Q: The target is a bacterial Hpt domain protein: MNFNEMAETIGLDEQDFREMAELFVSVGVADLDKLREAYANRNCQGVVMSAHSLKGASANLGFNDIYEIARRVEADARAQKLDGAGEAIGELERKLAGISAALGHH

The starting binder is a nanobody, numbered sequentially along its chain: QVQLVESGGGLVQAGGSLRLSCAASGYISSVKIFGWFRQAPGKEREGVAAMFVRNGGTLYADSVKGRFTISRDKGKNTVYLQMDSLKPEDTATYYCAAFLSGKSRSSSAQWGQGTQVTVSS

In silico complex, binder last:
């Protein structure tokens, strides 16, 4: 994880970016929990809403890998397809944990 | 350059509410993110809430989620922090911040002078 490069891309210094990333992890974990619950209930609209939220947050800070996963999950859920959502949830969890670890949380 | 002036701090009992205001002036079109931060004595400054200008998206710290709300009045260039269900641990100096778009490789953040919030038990 190269926070200095990411910060530069959106015009922040590294420390300011790290402060935004702390908030992002908080929101991202909450959105992922909602996504997991909606998936467990086969609630396609709930999956759309939570994936859309995570997509927007990730786009705003340039977490492009999370953005692409969330975008795919959202698009599939709008088409009533949840086949790949379980795998995507696991991948998103690992990526959020990776950001948290890079911020110095264990 | 953006100038930020916070107001609305004060002394309030636990369970109470306060509304902080941040009046922004200057080159506001360059702001990408408005944020509220706080610092208690002896602690590091922490982020509380942020709003992205592009799409109005918001972020909140876990400790304030569901209790605090960031909002903006574009007509008055004012950012607000509504603080409900206040707890003694919310006692801090609260700062408004504006994170600017730019080409600089150094900090682009502009900070207000802060407003004190004290929550008594």
């Amino acid at each position: 994880m190269n926070f200095n490069e990411m910060a530069e891309t959106i015009g922040l210094d590294e420390q300011d970016f790290r402060e935004m990333a702390e908030l992002f992890v908080s929101v991202g974990v909450a959105d992922l929990d909602k996504l997991r619950e909606a998936y467990a209930n086969r609630n396609c609209q709930g999956v759309v809403m939570s994936a859309h939220s995570l997509k927007g947050a990730s786009a705003n800070l340039g977490f492009n890998d999370i953005y692409e996963i969330a975008r795919r999950v959202e698009a599939d859920a709008r088409a009533q397809k949840l086949d790949g959502a379980g795998e995507a949830i696991g991948e998103l969890e690992r990526k959020l944990a990776g950001i948290s670890a890079a911020l110095g949380h264990h | 350059q953006v100038q930020l002036v916070e107001s609305g701090g004060g002394l309030v009992q636990a369970g109470g509410s306060l509304r902080l205001s941040c009046a922004a002036s200057g080159y506001i079109s360059s702001v990408k993110i408005f944020g509220w931060f706080r610092q208690a004595p002896g602690k590091e400054r922490e982020g509380v809430a942020a709003m992205f200008v592009r799409n109005g998206g918001t972020l909140y710290a876990d400790s304030v989620k569901g209790r605090f709300t960031i909002s903006r009045d574009k007509g008055k260039n004012t950012v607000y922090l509504q603080m409900d269900s206040l707890k003694p641990e919310d006692t801090a100096t609260y700062y408004c911040a504006a994170f600017l778009s730019g080409k600089s490789r150094s900090s682009s953040a502009q900070w207000g002078q802060g407003t004190q919030v004290t929550v008594s038990s």

A: All structures here are computed models, and the binding outcomes are predictions drawn from them.

Q: What is the expected affinity change for the S108K mutant?

A: An increase. In the binder's CDR3, Ser108 only grazes target Gly11, whereas lysine forms a salt bridge with target Asp13, a plausible source of the gain. Binder Gly102 and Ala109 also gain backbone hydrogen bonds to target Gly11 and Asp16. This mutant becomes the template for further replacements.

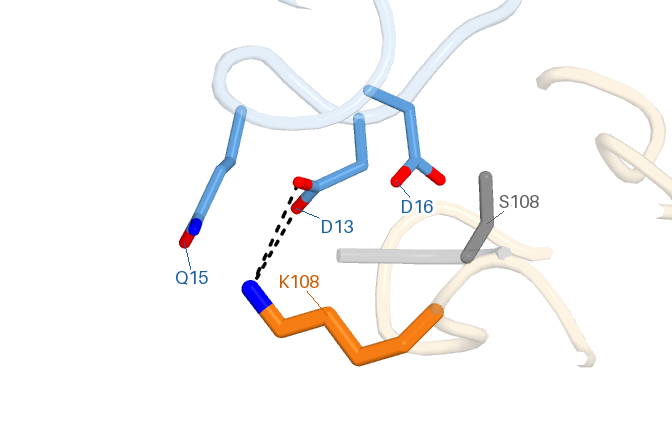
S108K near Asp13, Gln15 and Asp16, with the old side chain gray, the new one orange and target residues blue. Throughout, dashed lines are the polar contacts of just the one model drawn; only those that persist from model to model count as bonds in the text.

Q: Would A109P be worth keeping?

A: No, predicted binding declines sharply. Binder Ala109 hydrogen-bonds to target Asp16 through its backbone. Proline has no amide hydrogen and merely rests against Asp16, which probably explains the loss.

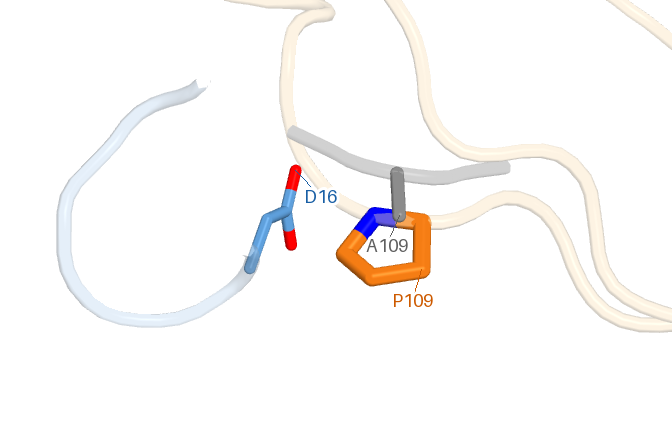
A109P beside target Asp16.

Q: Does N55D+S101N improve binding?

A: No, a regression is predicted. In CDR2, Asn55 hydrogen-bonds to target Asn60, which the aspartate hardly reaches. Binder position 101 only skims target Gly11 either way. The lost bond is a suspect, but neither replacement is isolated.

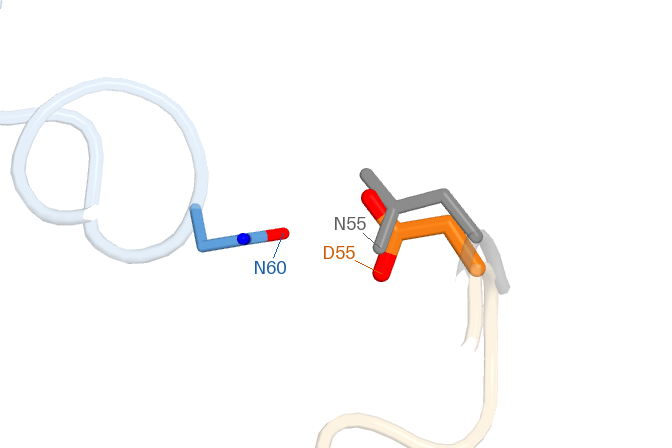
N55D beside target Asn60.

Q: Is F99L a weaker or stronger partner?

A: Apparently neither, in the models. Phe99 in CDR3 lies against target Asp16, Glu19 and Met20. Leucine loses Glu19 but keeps the others, suggesting that a smaller hydrophobic side chain suffices. The template keeps Phe99.

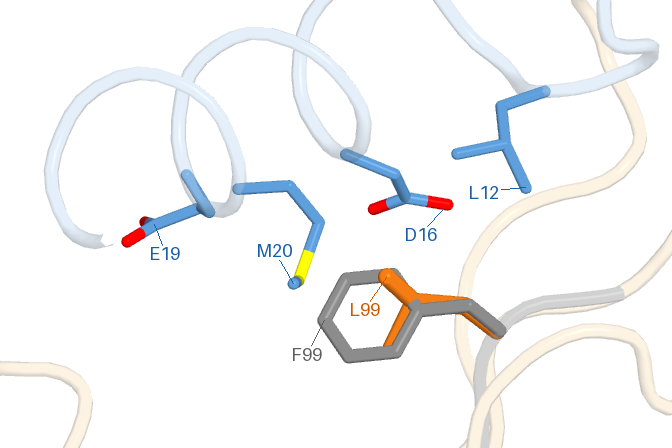
F99L among target Leu12, Asp16, Glu19 and Met20.

Q: How is affinity expected to change with L59Q?

A: It decreases. Leu59 in CDR2 sits against target Leu23 and Ala57. Glutamine touches both too, but its polar amide presumably suits this nonpolar patch less well.

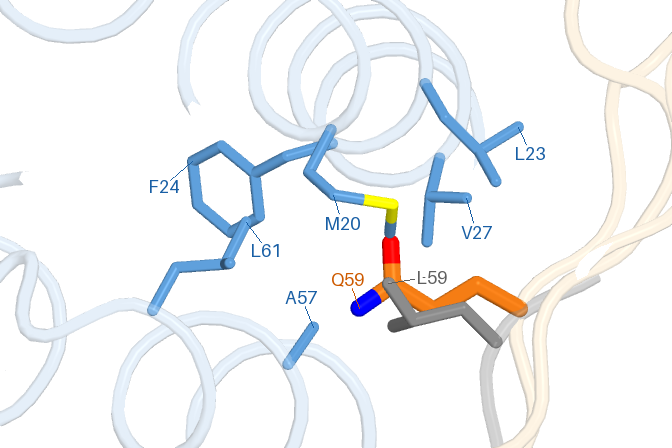
L59Q by target Leu23, Val27 and Ala57.

Q: Is N55W+S107G worth adopting?

A: No, modelled binding declines. Binder Trp55 leans on target Asn60 without the asparagine's hydrogen bond, while CDR3 position 107 stays at the fringe of target Asp13 and Asp16. Binder Lys32 also loses a hydrogen bond to the backbone of target Ile10. This pair alone cannot show which replacement is responsible.

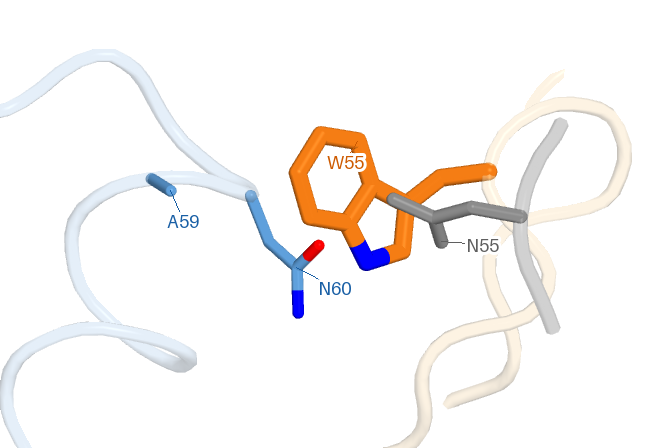
N55W near target Ala59 and Asn60.

Q: Does F52D+L100Y represent an improvement?

A: No, it is a large predicted regression, and the mutant cannot be placed reliably on the target. In the template, Phe52 of CDR2 covers target Asn60 and Leu61, while Leu100 of CDR3 brushes target Gly11 and Leu12. Swapping a ring for a charge beside leucine could be costly, but the tyrosine may contribute.

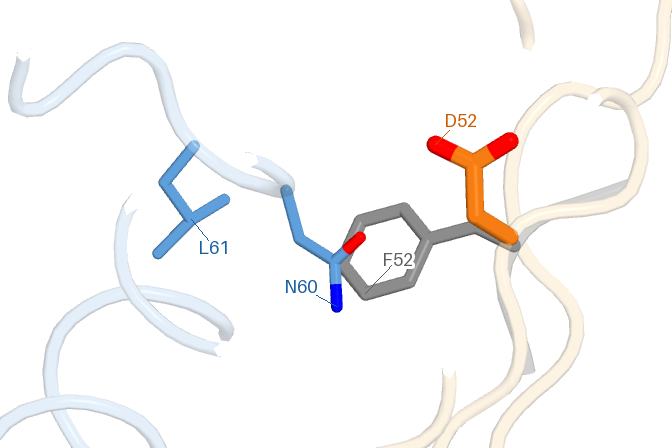
F52D with target Asn60 and Leu61.

Q: Does A50E make a weaker or stronger partner?

A: Much weaker, the models suggest. Ala50 in CDR2 scarcely reaches target Met20 and Leu23. Glutamate presses against both, probably burying a charge among hydrophobic side chains.

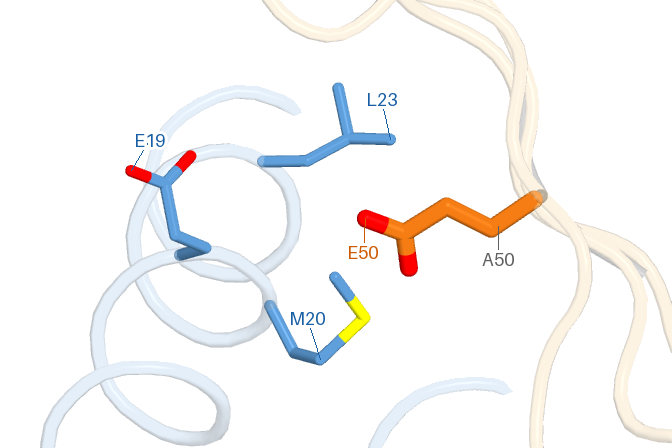
A50E facing target Glu19, Met20 and Leu23.

Q: What affinity change is expected for L59R?

A: A large decrease, with no dependable binding position. The nonpolar patch at target Leu23 and Ala57 that holds the binder's leucine seems ill suited to a long, charged side chain.

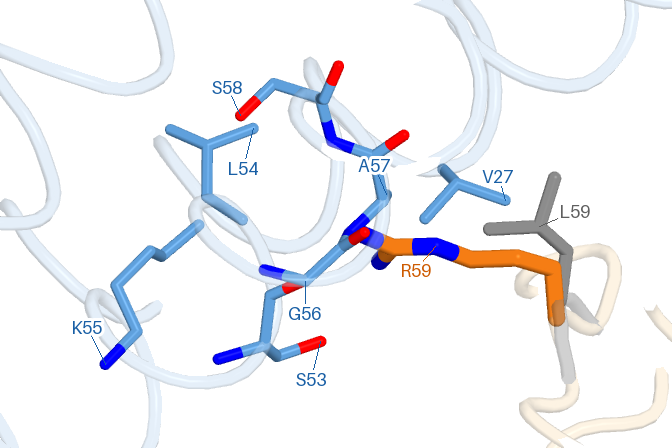
L59R, overlaid on the template's pose, near target Val27, Ser53 and Ala57.

Q: Would N55D+K108G be worth keeping?

A: No, predicted binding falls. This time binder Asp55 retains the hydrogen bond to target Asn60, but Gly108 gives up the salt bridge with target Asp13. That fits a useful role for lysine, although the aspartate may share the blame.

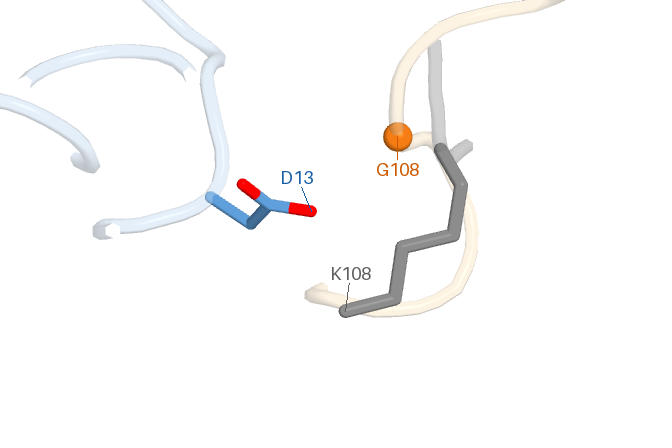
K108G near target Asp13.

Q: Is L59Y an improvement?

A: No, the prediction is a large regression. Tyrosine keeps contact with target Ala57, trades Leu23 for Val27, and hydrogen-bonds to Asn60 and the Gly56 backbone. Meanwhile, binder Gly102 loses its backbone bond to target Gly11. The new bonds apparently cannot make up for leucine's fit.

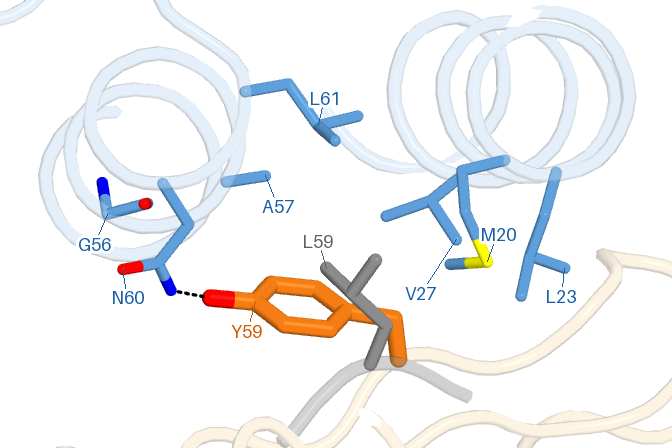
L59Y among target Leu23, Val27, Gly56, Ala57 and Asn60.

Q: Is S107G alone a weaker or stronger partner?

A: Stronger, by prediction, and it becomes the template. Neither serine nor glycine does more than graze target Asp13 and Asp16, so direct contacts don't explain it. Glycine may let the loop settle differently, as binder Lys32 now lies against target Gly11 and Leu12. This also points to tryptophan as the liability in N55W+S107G.

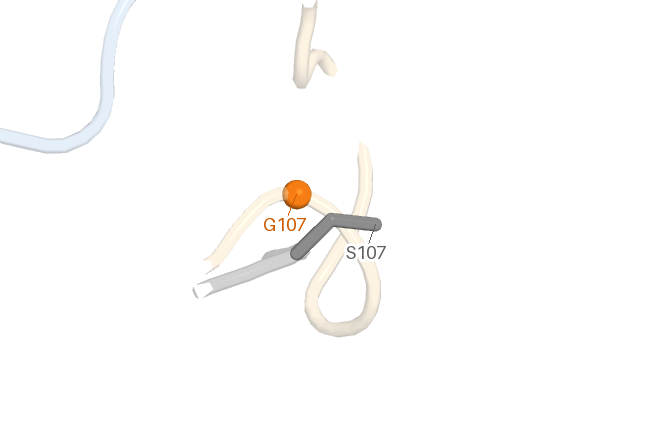
S107G, with no target residue close enough to draw.

Q: What should L100F do to affinity?

A: A large decrease is expected. Both side chains have only marginal contact with target Gly11 and Leu12. However, binder Lys32 loses its contacts with those residues, and binder Phe99 leaves target Glu19, so the ring may disturb the neighboring loops.

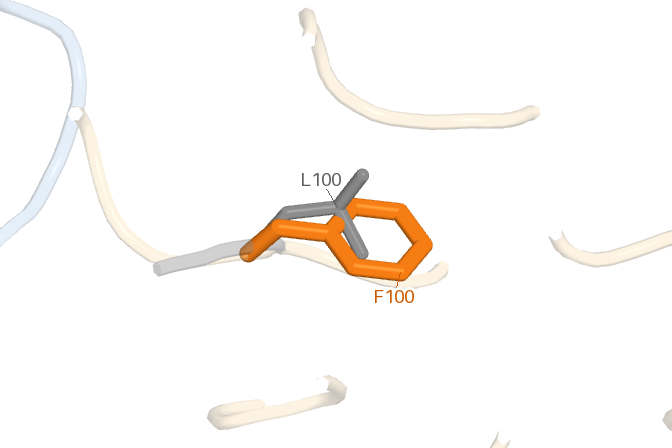
L100F, with no target residue near enough to show.

Q: Is I33L+G107P worth adopting?

A: No, computed binding drops steeply. In CDR1, position 33 touches target Met20 as either residue, and binder Pro107 remains peripheral, near target Asp13. Binder Lys32 loses target Gly11, and binder Phe99 loses target Glu19. Altered side-chain shape or a stiffer loop could be responsible.

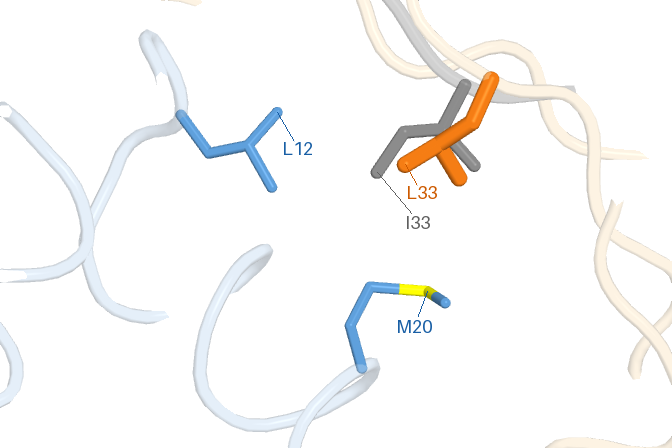
I33L beside target Leu12 and Met20.

Q: Does I28T+K108G improve on the template?

A: No, it is predicted to be far worse. CDR1 position 28 has no lasting target contact either way. In this template Lys108 only skirts target Asp13 and Asp16, and glycine actually gains a backbone hydrogen bond to Asp13. The contacts don't explain the loss, though both mutants carrying K108G remove a positive charge near acidic residues.

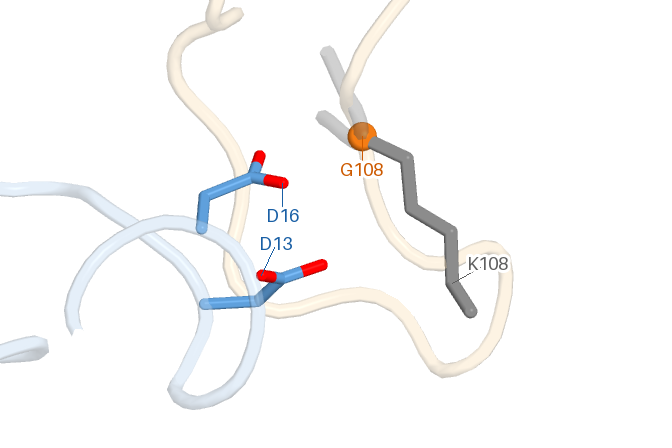
K108G near target Asp13 and Asp16.

Q: Is I33F a weaker or stronger partner?

A: Far weaker, it appears from the models. Phenylalanine keeps target Met20 and adds Leu12, and binder Lys108 regains its salt bridge. Yet binder Lys32 loses target Gly11 and Leu12, and binder Phe99 loses target Glu19. The site may depend on isoleucine's particular shape.

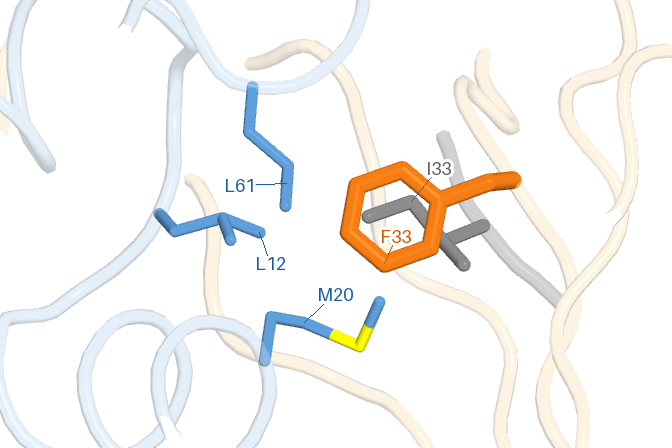
I33F among target Leu12, Met20 and Leu61.

Q: What is the expected affinity change for G102R+A109S?

A: An increase, making this the new template. In CDR3, Arg102 keeps glycine's backbone bond to target Gly11, lies along Glu8, Gly11 and Leu12, and hydrogen-bonds to the Leu12 backbone. Binder Ser109 keeps the backbone bond to target Asp16 and adds one from its hydroxyl. Both suit this acidic region, but neither can be credited alone.

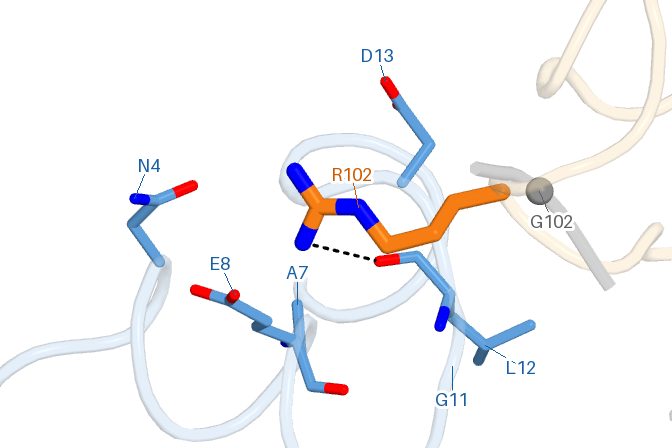
G102R beside target Glu8, Gly11, Leu12 and Asp13.

Q: Would F52L+L100G be worth keeping?

A: No, predicted binding declines greatly. Binder Leu52 still meets target Asn60 but loses Leu61, and binder Gly100 remains marginal. The binder also loses the hydrogen bonds from Asn55 to target Asn60 and from Arg102 to target Gly11. Shrinking either side chain might loosen its loop.

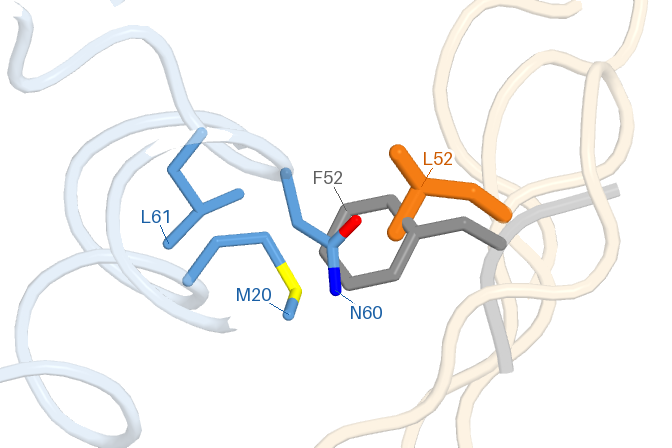
F52L near target Met20, Asn60 and Leu61.

Q: Does L59P+R102F represent an improvement?

A: No, a large regression is predicted. Binder Pro59 keeps target Leu23 but loses Ala57. Binder Phe102 retains the backbone bond to target Gly11 and rests on Leu12 and Asp13, but lacks arginine's Glu8 contact and its bond to Leu12. Either replacement could account for the decline.

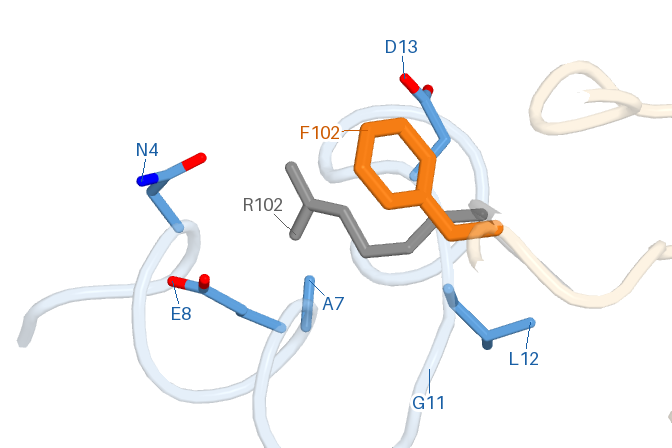
R102F beside target Glu8, Gly11, Leu12 and Asp13.

Q: Which design is best overall?

A: The one carrying G102R+S107G+S108K+A109S, which is predicted to bind far better than the start, with a confidently modelled interface: QVQLVESGGGLVQAGGSLRLSCAASGYISSVKIFGWFRQAPGKEREGVAAMFVRNGGTLYADSVKGRFTISRDKGKNTVYLQMDSLKPEDTATYYCAAFLSRKSRSGKSQWGQGTQVTVSS

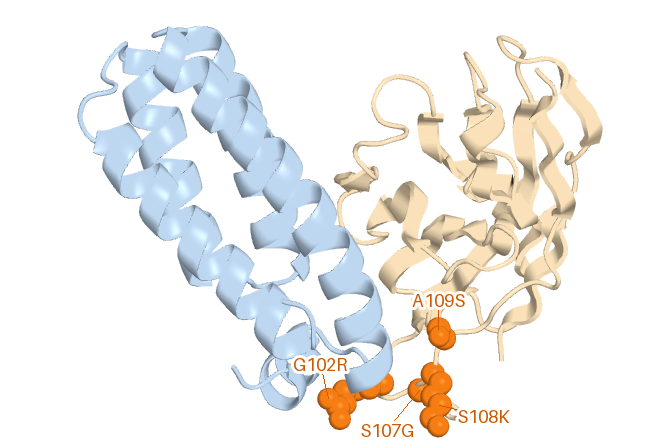
The final complex, with the target pale blue, the binder pale orange and side chains changed from the start as orange spheres.

Q: What does this target want from a binder?

A: The predictions favor a well-fitted hydrophobic center. Binder Ile33 and Phe99 meet target Met20, with leucine tolerated at 99. Binder Leu59 meets target Leu23 and Ala57, and binder Phe52 covers target Asn60 and Leu61. Beside them, binder Arg54 and Asn55 hydrogen-bond to target Asn60.

Around the target's acidic stretch from Glu8 to Asp16, they favor positive charge and hydrogen-bond donors in CDR3: Lys108, and Arg102 together with Ser109, along with a flexible Gly107. The framework adds salt bridges from Arg45, Asp62 and Lys65 to target Glu19, Lys34 and Asp31 respectively, though no mutant probes these.

The predictions argue against glutamate at binder position 50, polar, charged or aromatic replacements for Leu59, phenylalanine at 33 or 100, and proline at 109. Extra contacts often fail to help when the existing fit is disturbed.